Sequence edits to a nanobody modelled against a Methanobrevibacter smithii methyltransferase

The target was the probable cobalt-precorrin-6B C(15)-methyltransferase (decarboxylating) of Methanobrevibacter smithii. The site comprised the ends of two helices, neighbouring loops and a short stretch of strand.

Target sequence: MLNDMDFIKTCDVPGPTKEAIRAIILYKSAVTPNDEVVDVGCGTGGITCEFAQRAKKVTSIDTNPDAISVTKQNLEKFNLGDNVELINDSGSNALKNIDNMDIAVVGGSGRELEDILEIIDSKLNPKGRIIVTAILVDTKIEAINKLKKLNYNPKIMEVNISNGRVLDRGVMMISENPIAIISANKR

Starting nanobody (VHH) sequence: EVQLVESGGGVVQPGRSLRLSCAASGFTFSNAHMHWVRQAPGKGLEWIGNILPLGGTRYNPSLKSLVTISRDDSTNTLYLQMNSLRAEDTAIYYCARKKGLSTSGVFAYWGKGTLVTVSS

The predicted pose of the binder on its target:
């Protein structure tokens, strides 16, 4: 696992996805060295970098050219770019040009989530896995409903993380926004 | 400067085993996907397999039972263990690394190769 503090970060690009959340996503993915992975909304590249160490291939997509740039910098910093392709495009456009995948991680979709999930479903290999992360209640509901319409049985986990900050007078717990991890397996 | 140096080749009898080494320098070896590739006389390149940064391996299906790829990140060394060698395994063996971000996925870095001759 890569440490959150080791990532190159910019104020304009979200992430990286926190270590604990990355660990849960990796577990839910059941990634193997033979898996082809797509990371939609790669941001700072936290998820991309973790899968680059574990998968056959990673295709990472973001609409924001600054996100692609910072993800590239992190891949170069960690020397993890050997099996990574970066695409600066909308998720729906980029996914149309991908033949198939074993794992899809959707961390950022803008207003395209339903379209993205439909395209992913059409291209997901047998025994493929879909993982959606969401902070907004509206996004959580949209993901759950779309996966049900596509005949998946989604599992929903909400993760609440508090980190201790050590002060002179004691330790203060600092909470982060809850994040949902919505996972589904293709038969 | 990226350097890959294979060693351990030579003449070996059929049915015997051989371990090849590849010494790596000029990059962060522990984070690299490392590959073995061979070329038999008069033939094209044949991919043997690779090893991922976290130790997962993938093999050419035709060679899967005959080879094992391993790595030692403390010494920046890649290994190829070959068992039950046959005359058809006579080839120059290369270690290689892709440069995926800025290329078509071809191997950008190669060693000089080490010759393995399987002969009685």
């Amino acid at each position: 696992m890569l440490n959150d503090m080791d990532f190159i970060k910019t104020c304009d690009v979200p992430g990286p996805t926190k270590e604990a959340i990355r660990a849960i996503i990796l577990y839910k993915s059941a990634v193997t060295p033979n898996d082809e992975v797509v990371d939609v909304g790669c941001g700072t590249g936290g998820i991309t970098c973790e899968f680059a160490q574990r998968a056959k291939k990673v295709t990472s997509i973001d609409t924001n050219p600054d996100a692609i740039s910072v993800t590239k910098q992190n891949l170069e910093k960690f020397n993890l770019g050997d099996n990574v392709e970066l695409i600066n495009d909308s998720g729906s456009n980029a996914l149309k040009n991908i033949d198939n995948m074993d794992i899809a991680v959707v961390g950022g979709s803008g207003r395209e989530l339903e379209d993205i999930l439909e395209i992913i479903d059409s291209k997901l290999n047998p025994k493929g896995r879909i993982i959606v992360t969401a902070i907004l209640v509206d996004t959580k509901i949209e993901a759950i409903n779309k996966l049900k319409k596509l005949n998946y049985n989604p599992k929903i986990m909400e993760v609440n993380i508090s980190n201790g900050r050590v002060l002179d007078r004691g330790v203060m717990m600092i909470s982060e926004n809850p994040i949902a991890i919505i996972s589904a397996n293709k038969r | 400067e990226v350097q890959l140096v294979e060693s351990g080749g030579g003449v070996v009898q059929p049915g015997r085993s051989l371990r090849l080494s590849c010494a790596a320098s000029g990059f962060t070896f522990s984070n690299a996907h490392m590959h073995w590739v061979r070329q038999a006389p008069g033939k094209g390149l044949e991919w043997i397999g690779n090893i991922l940064p976290l130790g997962g391996t993938r093999y050419n299906p035709s060679l899967k039972s005959l080879v094992t790829i391993s790595r030692d990140d403390s010494t920046n060394t890649l290994y190829l263990q070959m068992n039950s060698l046959r005359a058809e395994d006579t080839a120059i063996y290369y270690c290689a690394r892709k440069k995926g971000l800025s290329t078509s996925g071809v191997f950008a870095y190669w060693g000089k190769g080490t010759l393995v001759t399987v002969s009685s």

Structures and outcomes alike were computed rather than measured, with the effect of each edit judged from a predicted complex. Residues were numbered sequentially along each chain, not by an antibody scheme.

The first design carried His33→Met in CDR1. The histidine lay against target Asp82 and Asn83 and hydrogen-bonded to Asn83, to the Ala52 backbone and, through its own backbone, to Asp82. This variant was predicted to bind about as tightly as the start and was not kept. Methionine retained the packing without those bonds, and binder Arg97 lost its salt bridge to target Asp82. New contacts from binder Lys98 and Ser102 may have compensated.

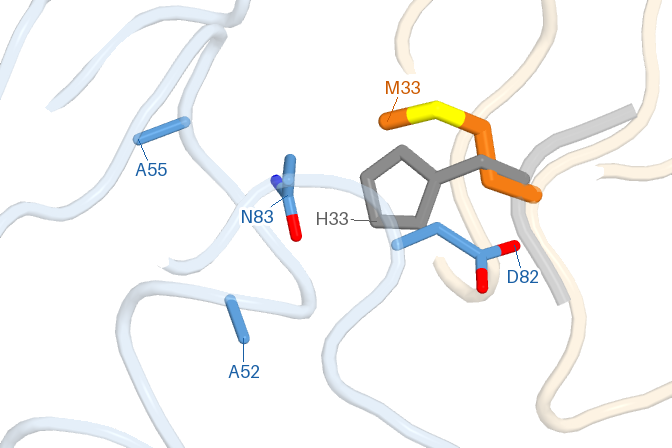
His33→Met, with the old side chain gray, the new one orange and target Ala52, Ala55, Asp82 and Asn83 blue. In every panel, a dashed line is a polar contact in that particular model; the description keeps to bonds found in a majority of the models.

Ala32→Ser changed a CDR1 residue that only grazed target Asp82. Versus the starting design, this variant was probably the weaker binder according to the prediction, and it was dropped. No reliable complex emerged, and alanine's marginal contact did not explain the loss.

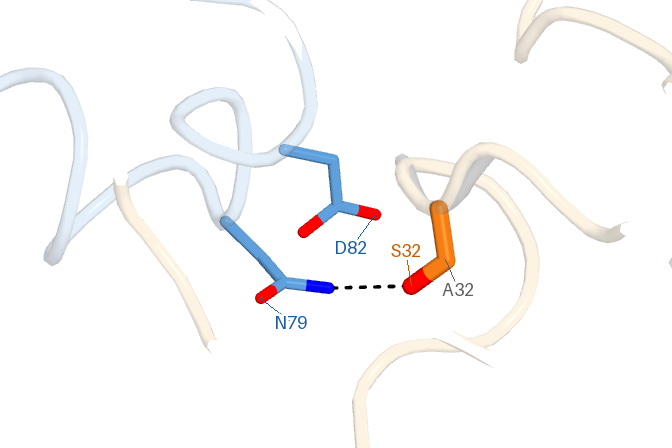
Ala32→Ser with target Asn79 and Asp82.

Gly100→Phe altered a CDR3 position that lightly brushed target Gly81 and Asp82. With this edit, binding was predicted to rise sharply, making it the best design so far. The ring rested on target Leu75, Glu76 and Gly81, and binder Thr103 reached target Glu85. A large side chain probably covered helix surface that glycine had left exposed.

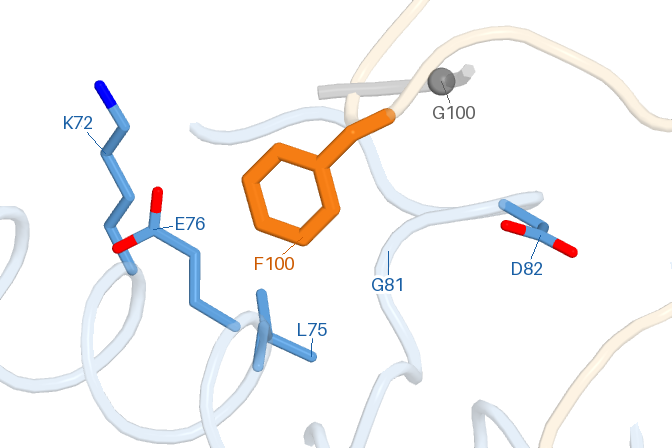
Gly100→Phe with target Lys72, Leu75, Glu76, Gly81 and Asp82.

On the Phe100 background, Ala32→His revisited the alanine at the fringe of target Asp82. Predicted binding held steady, and alanine stayed. Histidine packed against Asp82 and hydrogen-bonded to it, but binder Thr28 and Arg97 lost their hydrogen bonds to target Asn79, suggesting that gains and losses roughly cancelled.

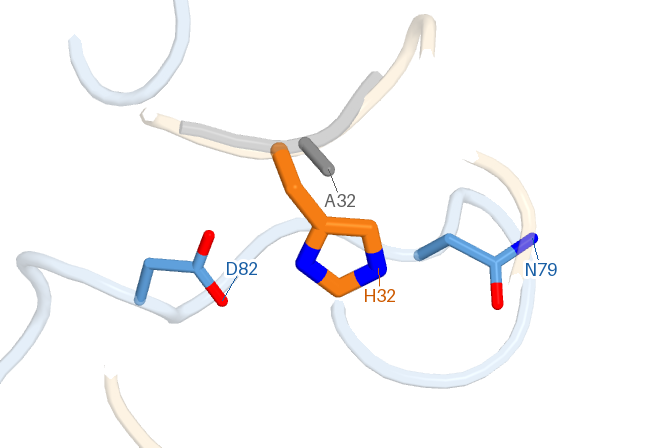
Ala32→His with target Asn79 and Asp82.

Gly56→Tyr replaced a CDR2 glycine in faint contact with target Pro33. In the prediction, the variant performed far worse than the best design so far. It could not be placed reliably on the target, perhaps because the loop needed glycine's backbone freedom or lacked room for a ring.

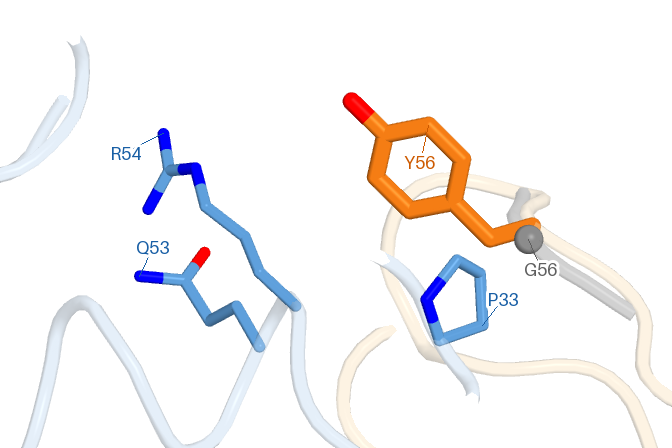
Gly56→Tyr with target Pro33, Gln53 and Arg54.

Arg58→Ser and Arg97→Lys came together. Arg58, in CDR2, lay against target Pro33 and the like-charged Lys56, while Arg97, in CDR3, hydrogen-bonded to target Asn79 and formed a salt bridge with Asp82. Set against the best design so far, the pair's computed binding was inferior. Ser58 touched target Pro33 and hydrogen-bonded to Asn34, and Lys97 kept only the salt bridge. Lost packing at target Lys56 or the lost bond to Asn79 could have been responsible.

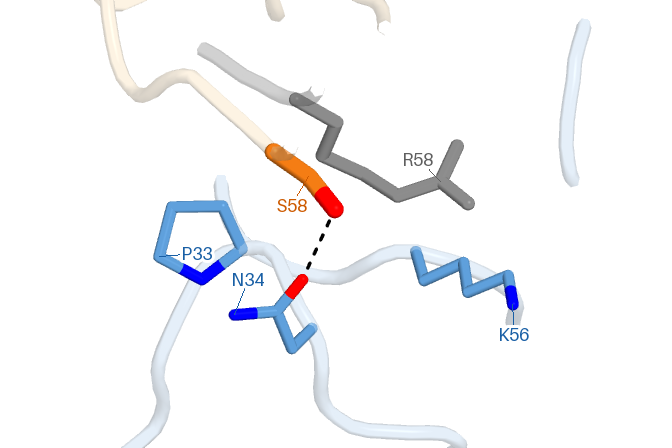
Arg58→Ser with target Pro33, Asn34 and Lys56.

Pro53→Thr and Phe100→Glu changed a CDR2 proline resting on target Gln53 and the ring covering target Leu75, Glu76 and Gly81. This design was predicted to bind much more loosely, and it had no dependable pose. A carboxylate near target Glu76 and Asp82 may have been repelled, or removing proline may have loosened CDR2.

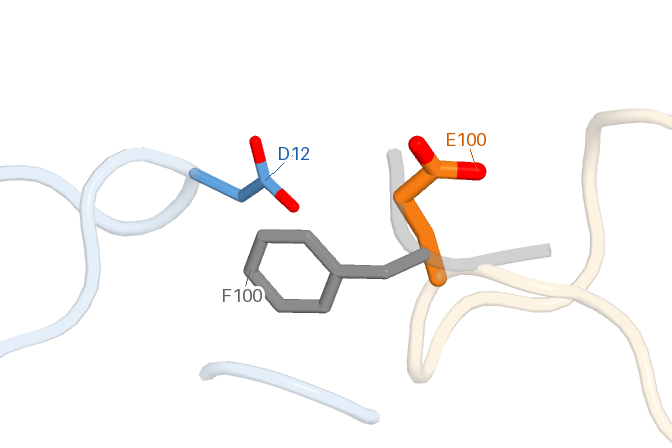
Phe100→Glu with target Asp12, the old binder superimposed on the new pose.

Asn31→Trp was combined with Arg58→Ser. Asn31, in CDR1, hydrogen-bonded to the backbone of target Phe78 and touched Asn79 and Leu80, while Arg58 met target Pro33 and Lys56. Versus the best design so far, this was expected to be by far the weaker binder. Its placement was uncertain. Tryptophan may not have fitted the small polar niche, although the two edits were not separated.

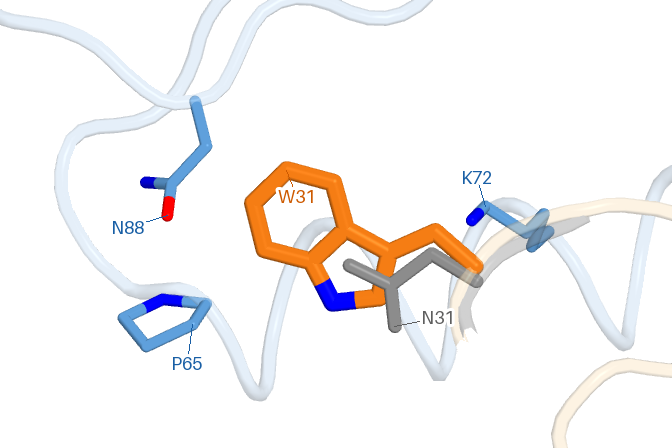
Asn31→Trp with target Pro65, Lys72 and Asn88, the old binder superimposed on the new pose.

Arg97→Leu and Phe100→His replaced the arginine bonded to target Asn79 and Asp82 and the ring on target Leu75, Glu76 and Gly81. With both applied, predicted binding fell steeply, and no trustworthy complex remained. Leucine cannot form a salt bridge and histidine is more polar than phenylalanine, so either could have contributed.

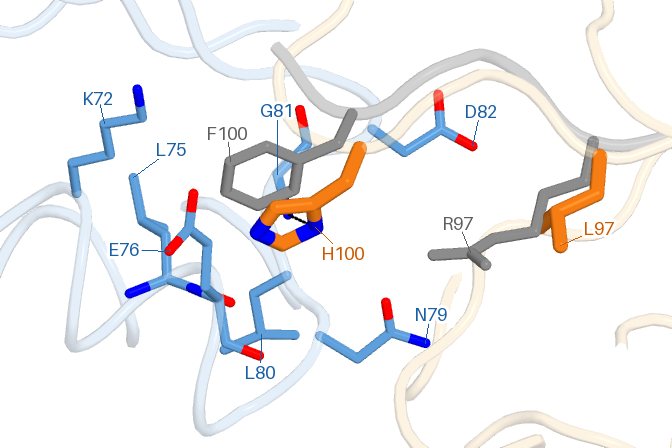
Arg97→Leu and Phe100→His with target Leu75, Glu76, Asn79, Asp82 and their neighbours.

His33→Phe and Lys98→Arg altered the histidine bonded to target Ala52, Asp82 and Asn83 and a CDR3 lysine that scarcely reached Asp82. Modelled binding deteriorated greatly. The pose was too uncertain to interpret; phenylalanine lacks histidine's hydrogen-bonding nitrogens, but an effect of Arg98 could not be excluded.

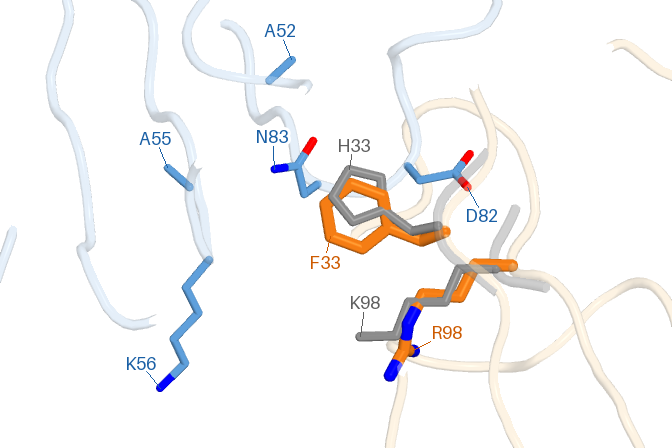
His33→Phe and Lys98→Arg with target Ala52, Ala55, Lys56, Asp82 and Asn83.

Arg58→Glu reversed the charge of the residue lying against target Pro33 and Lys56. The variant was computed to perform far worse than the best design so far, which still carried only Gly100→Phe. Although glutamate might have paired with the lysine, no convincing pose appeared. Arginine's reach and packing may have mattered more than the repulsion.

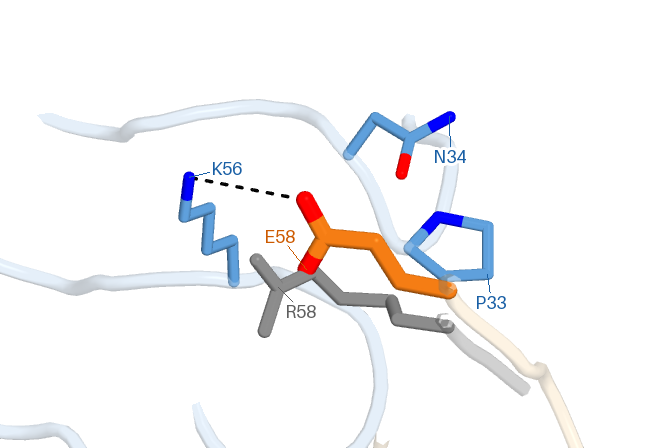
Arg58→Glu with target Pro33, Asn34 and Lys56.

Phe27→Tyr and Phe100→Arg changed a CDR1 residue with no consistent target contact and the ring on target Leu75, Glu76 and Gly81. Set against the best design so far, predicted binding was superior, and both edits were carried forward. Tyr27 likewise made no lasting contact, whereas Arg100 lay along target Asn79, Leu80, Gly81 and Asp82. Binder Arg97 lost its bond to Asn79. A positive charge beside Asp82 plausibly helped, but an indirect contribution from Tyr27 remained possible.

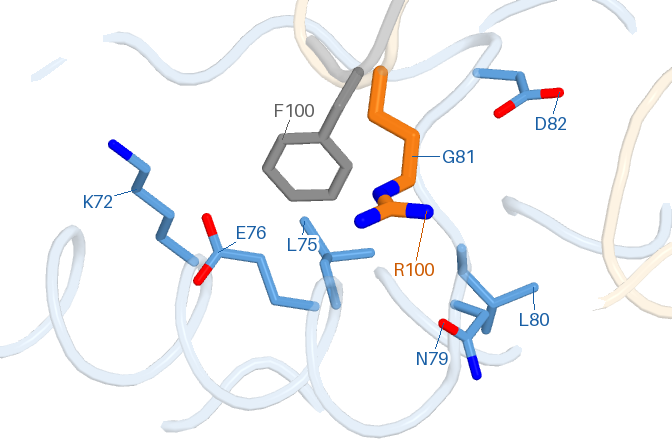
Phe100→Arg with target Leu75, Glu76, Asn79, Leu80, Gly81 and Asp82.

Asn31→Gly and Arg100→Gly replaced the asparagine bonded to the target Phe78 backbone and the arginine spanning target Asn79 to Asp82. This design was predicted to bind more loosely and was set aside. Both glycines merely skimmed the loop, so lost side-chain contact at either position was the likely cause.

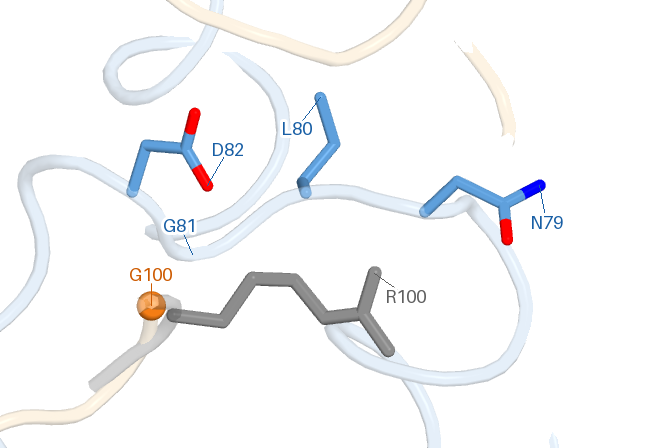
Arg100→Gly with target Asn79, Leu80, Gly81 and Asp82.

Asn31→Val and Arg100→Phe changed the same two residues facing that target loop. Versus the best design so far, the variant was modelled as much the weaker binder. Phe100 returned to target Leu75, Glu76 and Gly81, while Val31 touched only Asn79. Binder Thr28 lost hold of target Asn79, and binder Arg58 lost its bond to target Asn34. Since phenylalanine had served well earlier, valine's inability to bond to Phe78 was a plausible, though unisolated, contributor.

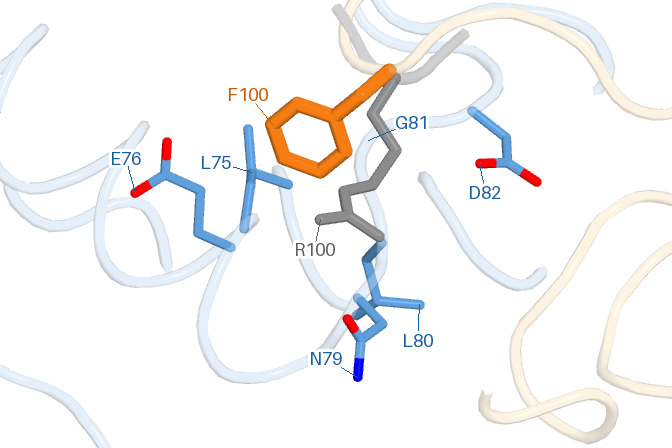
Arg100→Phe with target Leu75, Glu76, Asn79, Leu80, Gly81 and Asp82.

Arg58→Val replaced an arginine that now lay against target Pro33, Asn34 and Lys56 and hydrogen-bonded to Asn34. With this edit, binding was expected to go down, and arginine stayed. Valine still touched Pro33 and Asn34 but lacked the hydrogen bond and the Lys56 contact, probably because it is short and nonpolar.

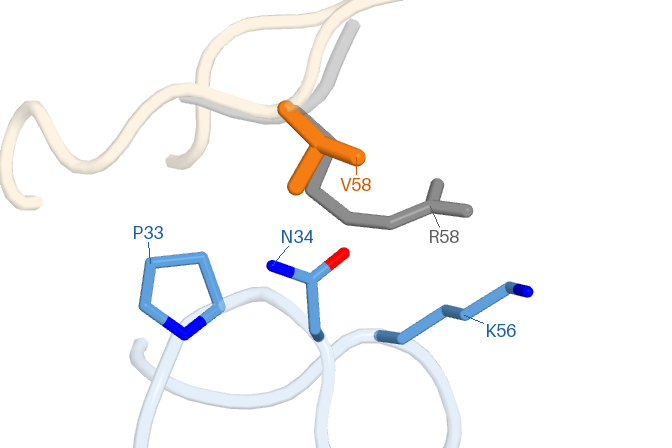
Arg58→Val with target Pro33, Asn34 and Lys56.

Thr28→His changed a CDR1 residue that touched and hydrogen-bonded to target Asn79. Predicted binding improved slightly, and this became the best design so far. Histidine lay against Asn79 without the hydrogen bond, so the contacts did not account for the small gain.

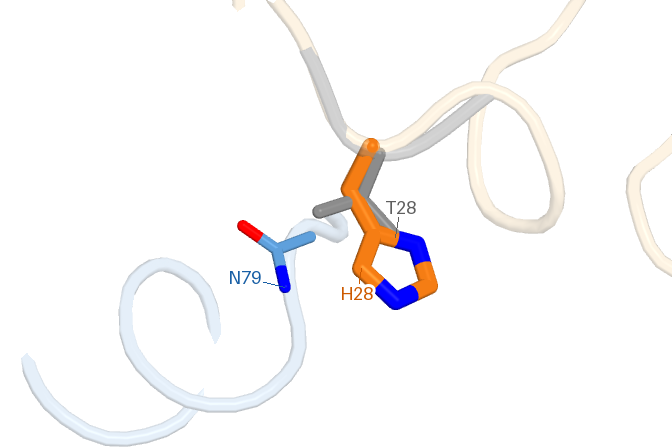
Thr28→His with target Asn79.

Arg58→Gln again changed the arginine on target Pro33, Asn34 and Lys56. The variant was predicted to perform far worse than the best design so far. Glutamine touched only Lys56, and a new hydrogen bond from binder Arg100 to target Asn79 apparently did not offset the loss of Pro33 and Asn34.

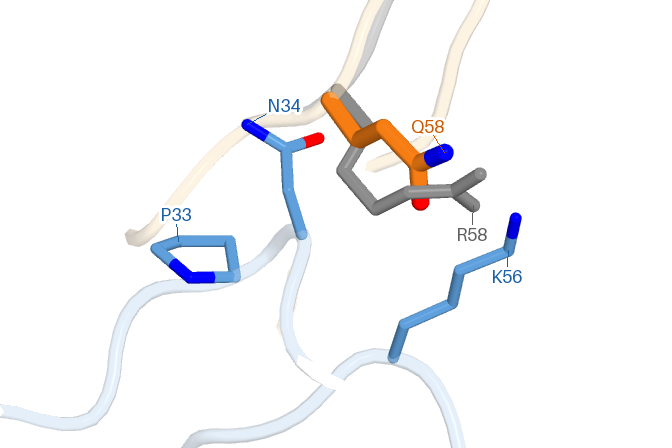
Arg58→Gln with target Pro33, Asn34 and Lys56.

His33→Met was repeated on the background of Tyr27, His28 and Arg100, where the histidine still bonded to target Ala52, Asp82 and Asn83. Set against the best design so far, its computed binding was markedly inferior. Methionine kept the packing and the backbone bond to Asp82 but lost the bonds to Ala52 and Asn83, and binder Asn31 slipped off target Leu80. The extra CDR3 contacts seen in the first design did not appear, which may explain why the same edit was costly here.

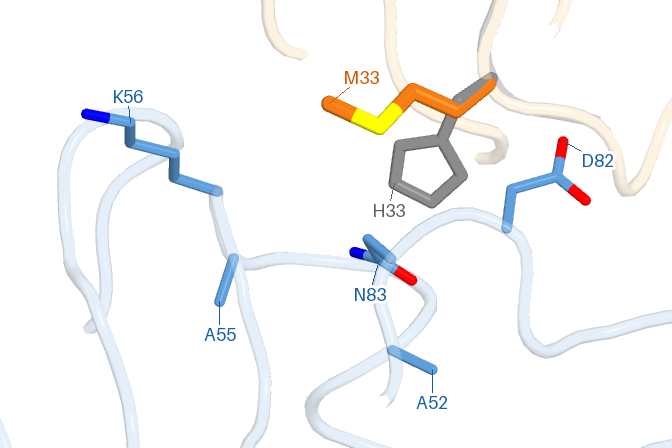
His33→Met with target Ala52, Ala55, Lys56, Asp82 and Asn83.

The best design overall carried Phe27→Tyr, Thr28→His and Gly100→Arg. It was predicted to bind far better than the start, with a confidently modelled interface.

Final sequence: EVQLVESGGGVVQPGRSLRLSCAASGYHFSNAHMHWVRQAPGKGLEWIGNILPLGGTRYNPSLKSLVTISRDDSTNTLYLQMNSLRAEDTAIYYCARKKRLSTSGVFAYWGKGTLVTVSS

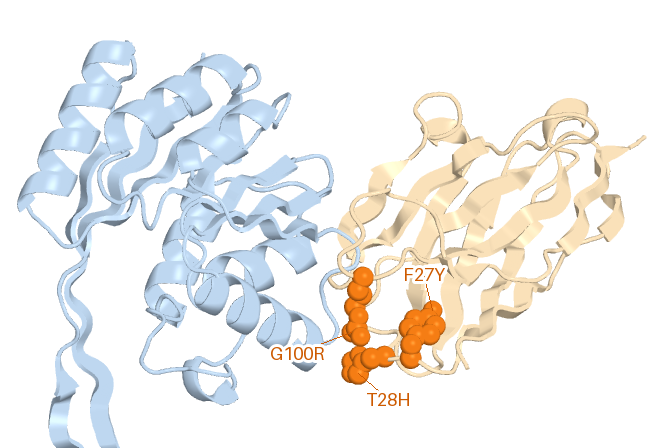
The final complex, with the target pale blue, the binder pale orange and side chains differing from the start as orange spheres.

The predictions favored a binder that closely covered the target segment from Phe78 to Asn83. The clearest gain came from a large side chain at binder position 100, either phenylalanine against the helix or, better still when paired with Tyr27, arginine along the loop. Polar binder residues supplied the anchors: Asn31 to the target Phe78 backbone, His33 to target Ala52, Asp82 and Asn83, and Arg97 to target Asp82. Histidine was marginally preferred at binder position 28. Binder Leu52, Pro53, Leu54 and Leu101 provided nonpolar packing, although none was tested alone.

At binder position 58 the predictions favored arginine, spanning target Pro33, Asn34 and Lys56 despite the like charge, over glutamate, valine or glutamine. They also disfavored binder Ser32, Tyr56 and, in the final background, Met33. Every design that replaced Asn31 or Arg97, or put glutamate or histidine at position 100, had weaker predicted binding, though each carried a second edit that may have shared the cost.